# Mutating a nanobody against DnaC

The target is the DNA replication protein DnaC from an uncultured Blautia species, possibly just one domain of it. The site centres on a β-strand, flanked by other strands, helices and loops.

Target sequence: MVYDTAGHIFAQFEQQKFTREEEADDHVERVLNCDLLILDDLGSEMTTSFVQSALYQIVNTRQMERRSTIISTNLTPGELARRYTPQIASRIEGEYTLLPFAGEDIRKLKKERARGN

Starting nanobody: EVQLLESGGGLVQAGDSLRLSCAASGRTFDIILMGWFRQAPGKEREFVAAIILIIGTTYYADSVKGRFTISRDNAKNTVYLQMNSLKPEDTAIYYCAAVPLTPGRIVLFFNNFDYWGQGTQVTVSS

Here is the predicted structure of the unmutated complex.
């Protein structure tokens, strides 16, 4: 398990890229490979193209390896998509296909049917 | 597989305190996050508070900060919501919710709860 702030995690990824400090390499490896990552306070940091790339790497690598991630944030899903990449927003929101003829989210409709049993 | 049962709701006066409890039962060994949501008449369900069980870190909606406290019993699968300085605006059905540890899952704090209780009514009169 790794619990850390988004800003500190991104700083360690940046430090690995531009320096060869062993401590930064160890932290980056733990963030990518731990069973559970808690990425705290996403959105409080300065957003750069590097930050977007690092967040995408973390999310994509961990999902591909079937590792769980909790993201604590005050950002809405729309704010996440604008501030970070559409790929990140898609991975977070991409569990369902909207049913356009119903005008409602398919996830909401599935929940209502399950409750109605 | 997980059942959540809220208790402790009721009718109170403004300025009073109330403590809600949420007991989890069933396959609870992998629950990593628990929280409280509320829904007032004619409004959408809103986040109130959450706790990450393994580290004890707590989060609150701005509307309840300083008045409400989420806590857990380390020996039990139970979380509590201590509600102090209650206002008529706090009147709602309060729901307990939980998230299991699931491989490959990303959990946004306010959206991705899997298990929900039936709710308990809290009514605050002036």
């Amino acid at each position: 398990m790794v619990y850390d702030t988004a800003g500190h995690i991104f700083a360690q990824f940046e430090q690995q890229k531009f320096t060869r400090e062993e401590e930064a390499d160890d932290h980056v490896e733990r963030v990518l490979n731990c069973d559970l990552l808690i990425l705290d306070d996403l959105g409080s940091e300065m957003t750069t193209s590097f930050v977007q790339s690092a967040l995408y790497q973390i999310v994509n690598t961990r999902q591909m390896e079937r590792r769980s991630t909790i993201i604590s944030t005050n950002l809405t899903p729309g704010e996440l998509a604008r501030r970070y990449t559409p790929q990140i927003a898609s991975r977070i929101e991409g569990e369902y296909t909207l049913l356009p003829f119903a005008g409602e989210d398919i996830r909401k409709l599935k929940k209502e049917r399950a409750r109605g049993n | 597989e997980v059942q959540l049962l809220e208790s402790g709701g009721g009718l109170v006066q403004a300025g009073d305190s109330l403590r809600l409890s949420c007991a989890a039962s069933g396959r609870t060994f992998d629950i990593i996050l628990m929280g409280w949501f509320r829904q007032a008449p004619g409004k959408e369900r809103e986040f109130v508070a959450a706790i990450i069980l393994i580290i004890g870190t707590t989060y609150y909606a701005d509307s309840v900060k300083g008045r409400f406290t989420i806590s857990r019993d380390n020996a039990k699968n139970t979380v509590y919501l201590q509600m102090n300085s209650l206002k008529p605006e706090d009147t709602a059905i309060y729901y307990c919710a939980a998230v299991p540890l699931t491989p490959g899952r990303i959990v946004l704090f306010f959206n991705n709860f899997d298990y929900w209780g039936q709710g308990t009514q809290v009514t605050v009169s002036s």

Every structure and outcome here is computed, with nothing measured. Numbering is sequential along each chain, not an antibody scheme.

Initially, the binder's CDR3 forms backbone hydrogen bonds along target R66–I71, while CDR2 packs on target M1, Y3 and I38. Each trial mutates the parent sequence, meaning the best design so far.

## Trial 1: F110Y

The predicted binding verdict on F110Y in CDR3 is steady, so the parent stays. Phenylalanine only grazes target T73 and N74. In a shifted pose, tyrosine packs on T73 and hydrogen-bonds to the target's L75 backbone, to no clear benefit.

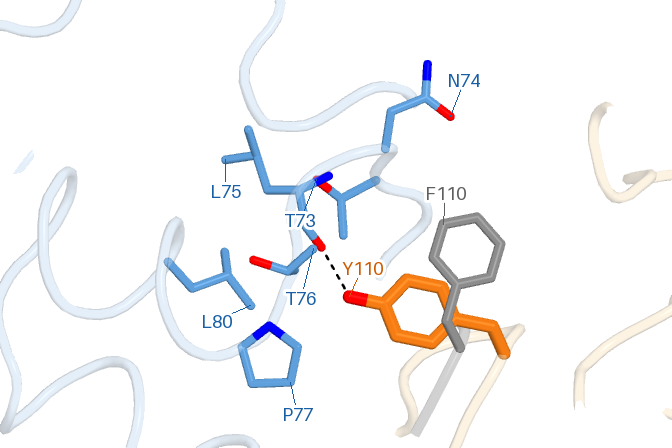
F110Y near target T73, N74 and L75, with the old side chain gray, the new one orange and target residues blue. Each close-up shows one of several predicted models, with close polar atoms joined by dashes; the discussion ignores those that don't recur across predictions.

## Trial 2: L108N and F109V

With L108N and F109V in CDR3, predicted binding rises sharply, and both are kept. Position 108 trades packing on target I71 and I92 for a hydrogen bond to the T73 backbone. Position 109 leaves target I70, still packs on S72 and gains a backbone bond with I71. The pose shifts, bringing binder F110 against target T73. Valine suits β-strands and may help extend the pairing, though neither mutation can be credited alone.

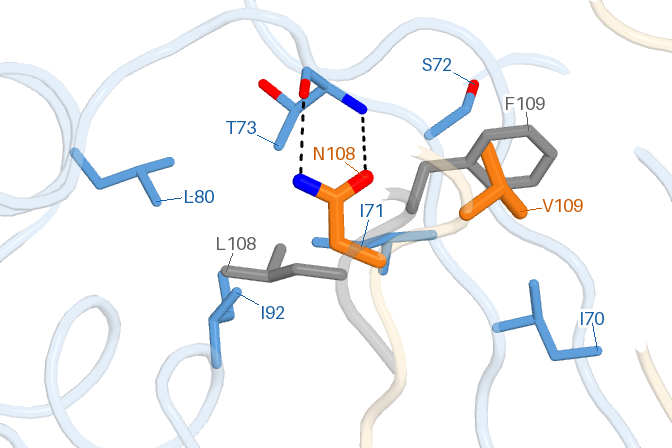
L108N and F109V beside target I70–T73 and I92.

## Trial 3: F110Y

Carrying F110Y, the binder is now predicted to be stronger than its parent, and tyrosine is kept. Phenylalanine packs on target S72 and T73; tyrosine also reaches N74. The previously neutral mutation probably benefits from the shifted pose.

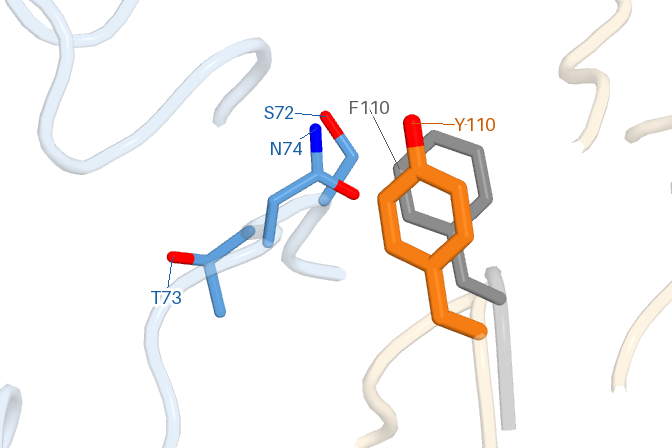
F110Y beside target S72, T73 and N74.

## Trial 4: N108Q and Y110G

The computed verdict on N108Q with Y110G is much worse, and both are dropped. No reliable pose emerges. A longer amide may miss the target's T73 backbone, and glycine has no ring to cover S72–N74; either could be responsible.

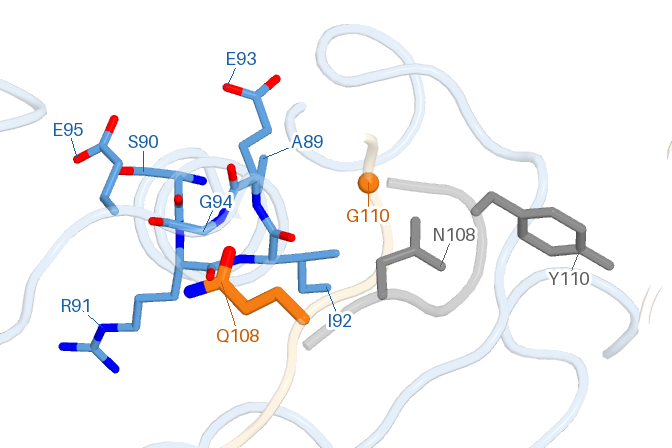
N108Q and Y110G, overlaid on the parent's pose, with target A89–E95.

## Trial 5: N112P

With N112P in CDR3, modelled binding falls steeply, so the parent stays. Asparagine only brushes target I92 and E93, yet the variant has no dependable pose. Proline's rigid backbone may distort the loop.

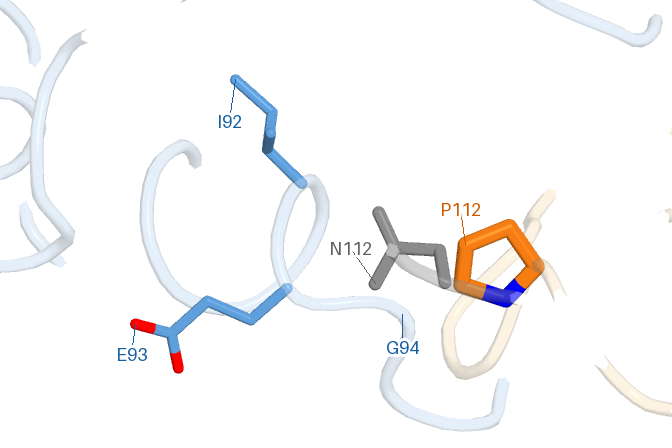
N112P, overlaid on the parent's pose, near target I92–G94.

## Trial 6: Y59V and Y110H

Carrying Y59V and Y110H, the binder is expected to be far weaker, and both are discarded. In CDR2, Y59 hydrogen-bonds to target D40 and packs on D40 and S72; valine merely skims S72. H110 replaces tyrosine's packing with a bond to the target's T73 backbone, while binder N108 loses its own bond there.

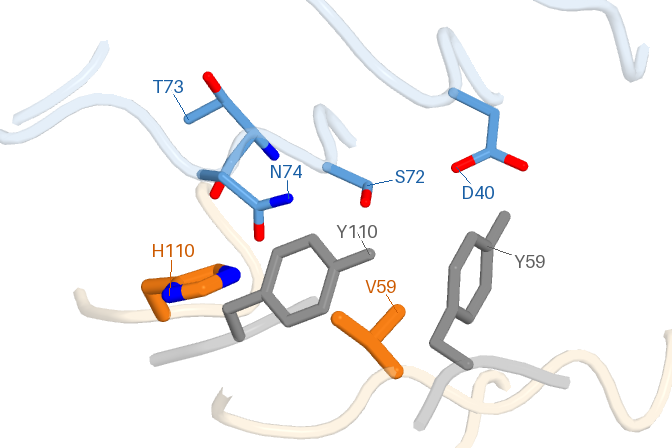
Y59V and Y110H with target D40 and S72–N74.

## Trial 7: Y110W and N112G

The predicted verdict on Y110W with N112G is much worse, and neither is kept. Tryptophan retains the packing on target S72–N74 and adds a T73 backbone bond. Glycine loses the faint contact with target I92 and E93, and binder G104 loses its bond to target Q63. These modest changes do not readily explain the drop.

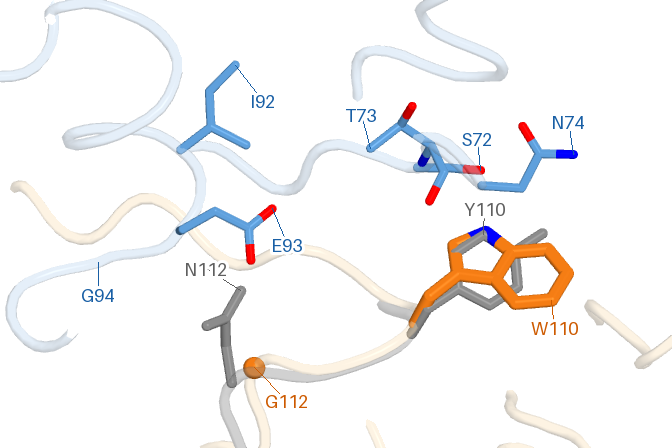
Y110W and N112G with target S72–N74 and I92–G94.

## Trial 8: I106A and Y110Q

With I106A and Y110Q in place, predicted binding falls, and the parent stands. In CDR3, I106 packs among target V59, Q63, I71, R91 and I92, a largely hydrophobic patch that alanine seems too small to fill. Q110 swaps ring packing for hydrogen bonds to target T73 and N74, and binder N108 again loses its bond.

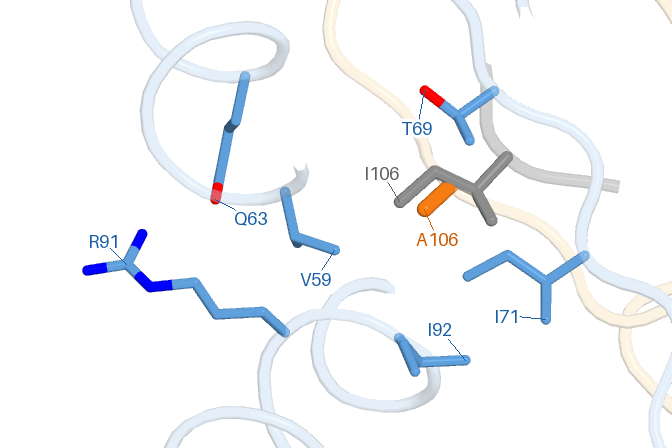
I106A among target V59, Q63, I71, R91 and I92.

## Trial 9: N108I

Carrying N108I, the binder is predicted to be much weaker, so asparagine stays. Isoleucine packs on target I92, as the original leucine did, but its side chain cannot hydrogen-bond to the T73 backbone. Binder Y59 and I106 also lose some packing. This single change suggests that the short polar side chain matters.

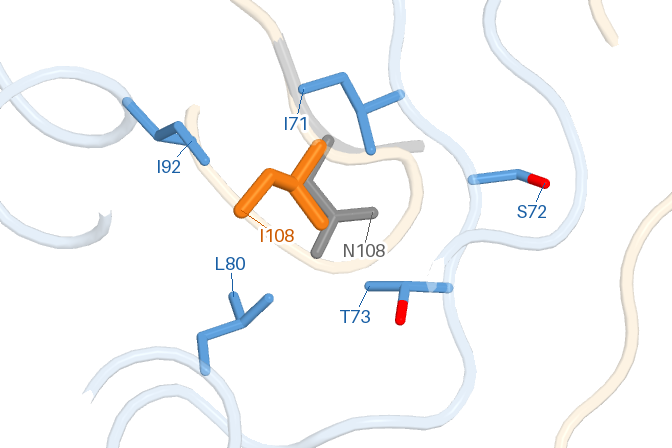
N108I near target I71, T73 and I92.

## Trial 10: Y59S

The modelled verdict on Y59S is far worse, and it is dropped. No trustworthy pose is found. Serine retains a hydroxyl but, like valine, probably lacks the reach to bond with target D40 while covering S72.

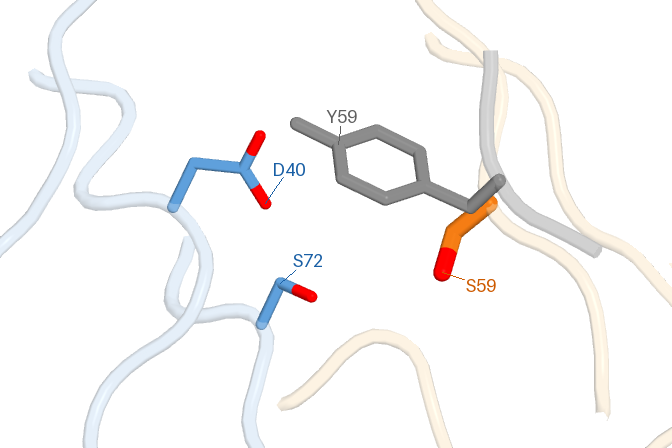
Y59S with target D40 and S72.

## Trial 11: T57M and I106K

With T57M and I106K in place, computed binding falls sharply, and both are set aside. Position 57, in CDR2, packs on target Y3 either way. Lysine still packs on target V59 and R91 and bonds to Q63, but leaves I71 and I92 as the pose shifts. Its charge probably suits this patch poorly, although the mutations are not tested separately.

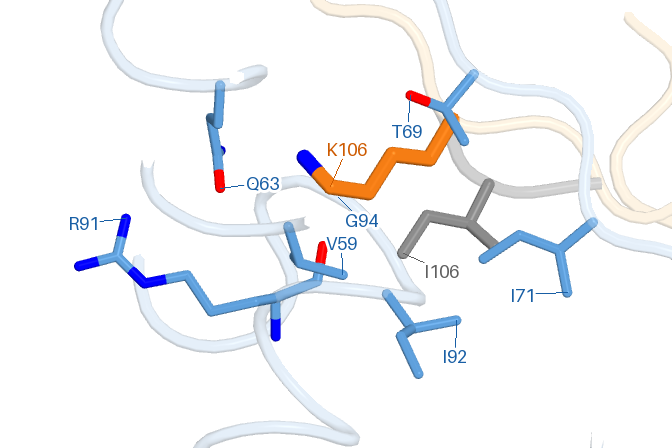
I106K among target V59, Q63, I71, R91 and I92.

## Trial 12: L33V

Carrying L33V in CDR1, the binder is expected to be stronger, and valine joins the parent sequence. Leucine makes no consistent target contact, and valine only grazes target I70, which hardly explains the gain.

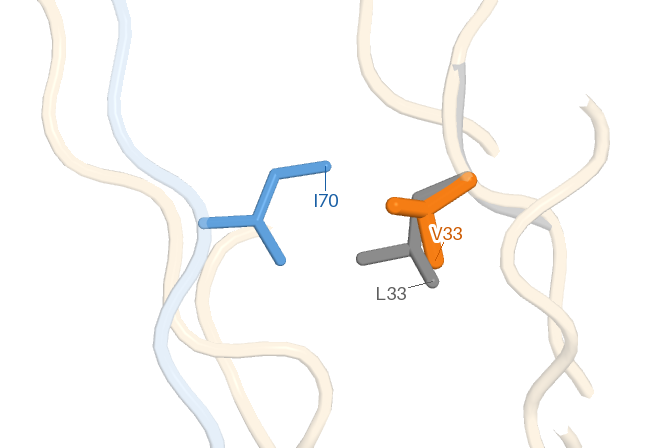
L33V near target I70, with the old binder overlaid on the new pose.

## Trial 13: I52V and L101A

The predicted verdict on I52V with L101A is worse, so neither is retained. In CDR2, valine keeps isoleucine's contact with target I70 but loses I38. In CDR3, alanine gives up most of leucine's packing on target S68. Binder R105 also nears the like-charged target K111. Thinner packing may outweigh the hydrogen bonds gained elsewhere.

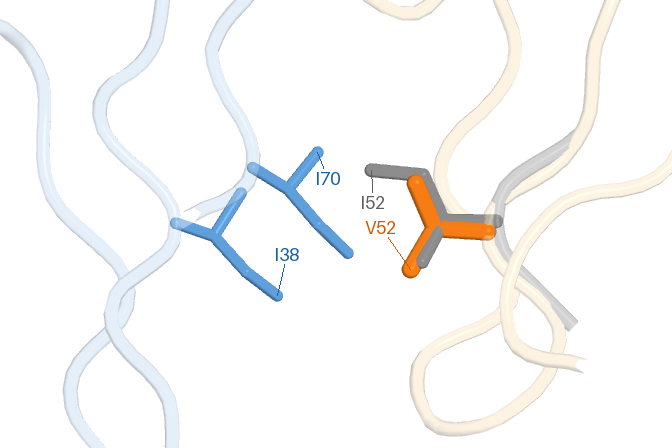
I52V beside target I38 and I70.

## Trial 14: V107I and N112D

With V107I and N112D in CDR3, predicted binding rises, and both are kept. Isoleucine, β-branched like valine, preserves the backbone bonds to target T69 and I71. Position 112 goes from brushing target Y96 to brushing I92 and K111. Aspartate may be attracted to that lysine, but the contact is faint and neither mutation is isolated.

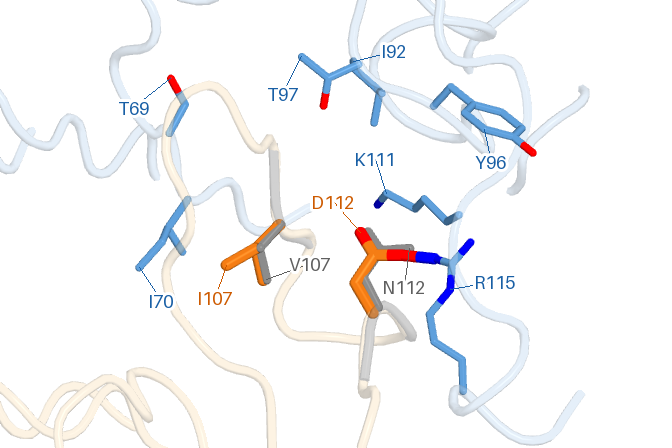
V107I and N112D with target T69, I70, I92, Y96 and K111.

## Trial 15: R105W

Carrying R105W in CDR3, the binder is predicted to be far weaker, so arginine stays. The variant has no credible pose. Arginine bonds to target T69 through its backbone, which tryptophan could also do, so the contacts leave this result unexplained.

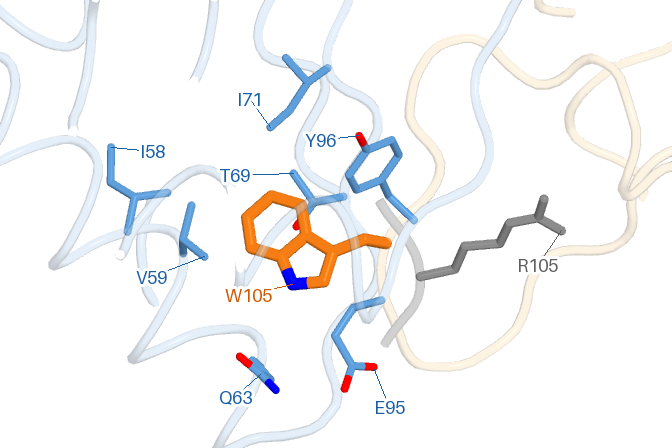
R105W, overlaid on the parent's pose, near target V59, Q63, T69 and I71.

## What this target wants

The best design comes from trial 14 and carries L33V, V107I, L108N, F109V, F110Y and N112D. Its interface is confidently modelled, and its predicted binding is far better than the starting nanobody's.

Final sequence: EVQLLESGGGLVQAGDSLRLSCAASGRTFDIIVMGWFRQAPGKEREFVAAIILIIGTTYYADSVKGRFTISRDNAKNTVYLQMNSLKPEDTAIYYCAAVPLTPGRIINVYNDFDYWGQGTQVTVSS

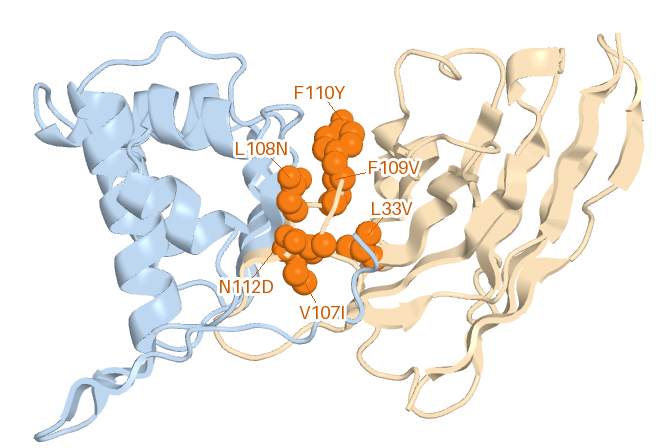
The final complex, with the target pale blue, the binder pale orange and mutated side chains as orange spheres.

The predictions favor a CDR3 that pairs its backbone with target R66–I71, with β-branched residues at binder 107 and 109. Along this loop, they favor isoleucine at 106 against target V59, I71 and I92, asparagine at 108 bonding to the T73 backbone, and tyrosine at 110 covering S72–N74. Elsewhere, binder Y59 reaches target D40, while binder I32, I52, I54 and I55 cover the surface formed by target M1, Y3, I38 and I70. The smaller valine is preferred at binder 33, for unclear reasons.

The predictions argue against serine at binder 59, isoleucine at 108, proline at 112 and tryptophan at 105. With less certainty, because the mutations come in pairs, they also disfavor shrinking 52 or 101, putting a small or charged residue at 106, and replacing tyrosine at 110.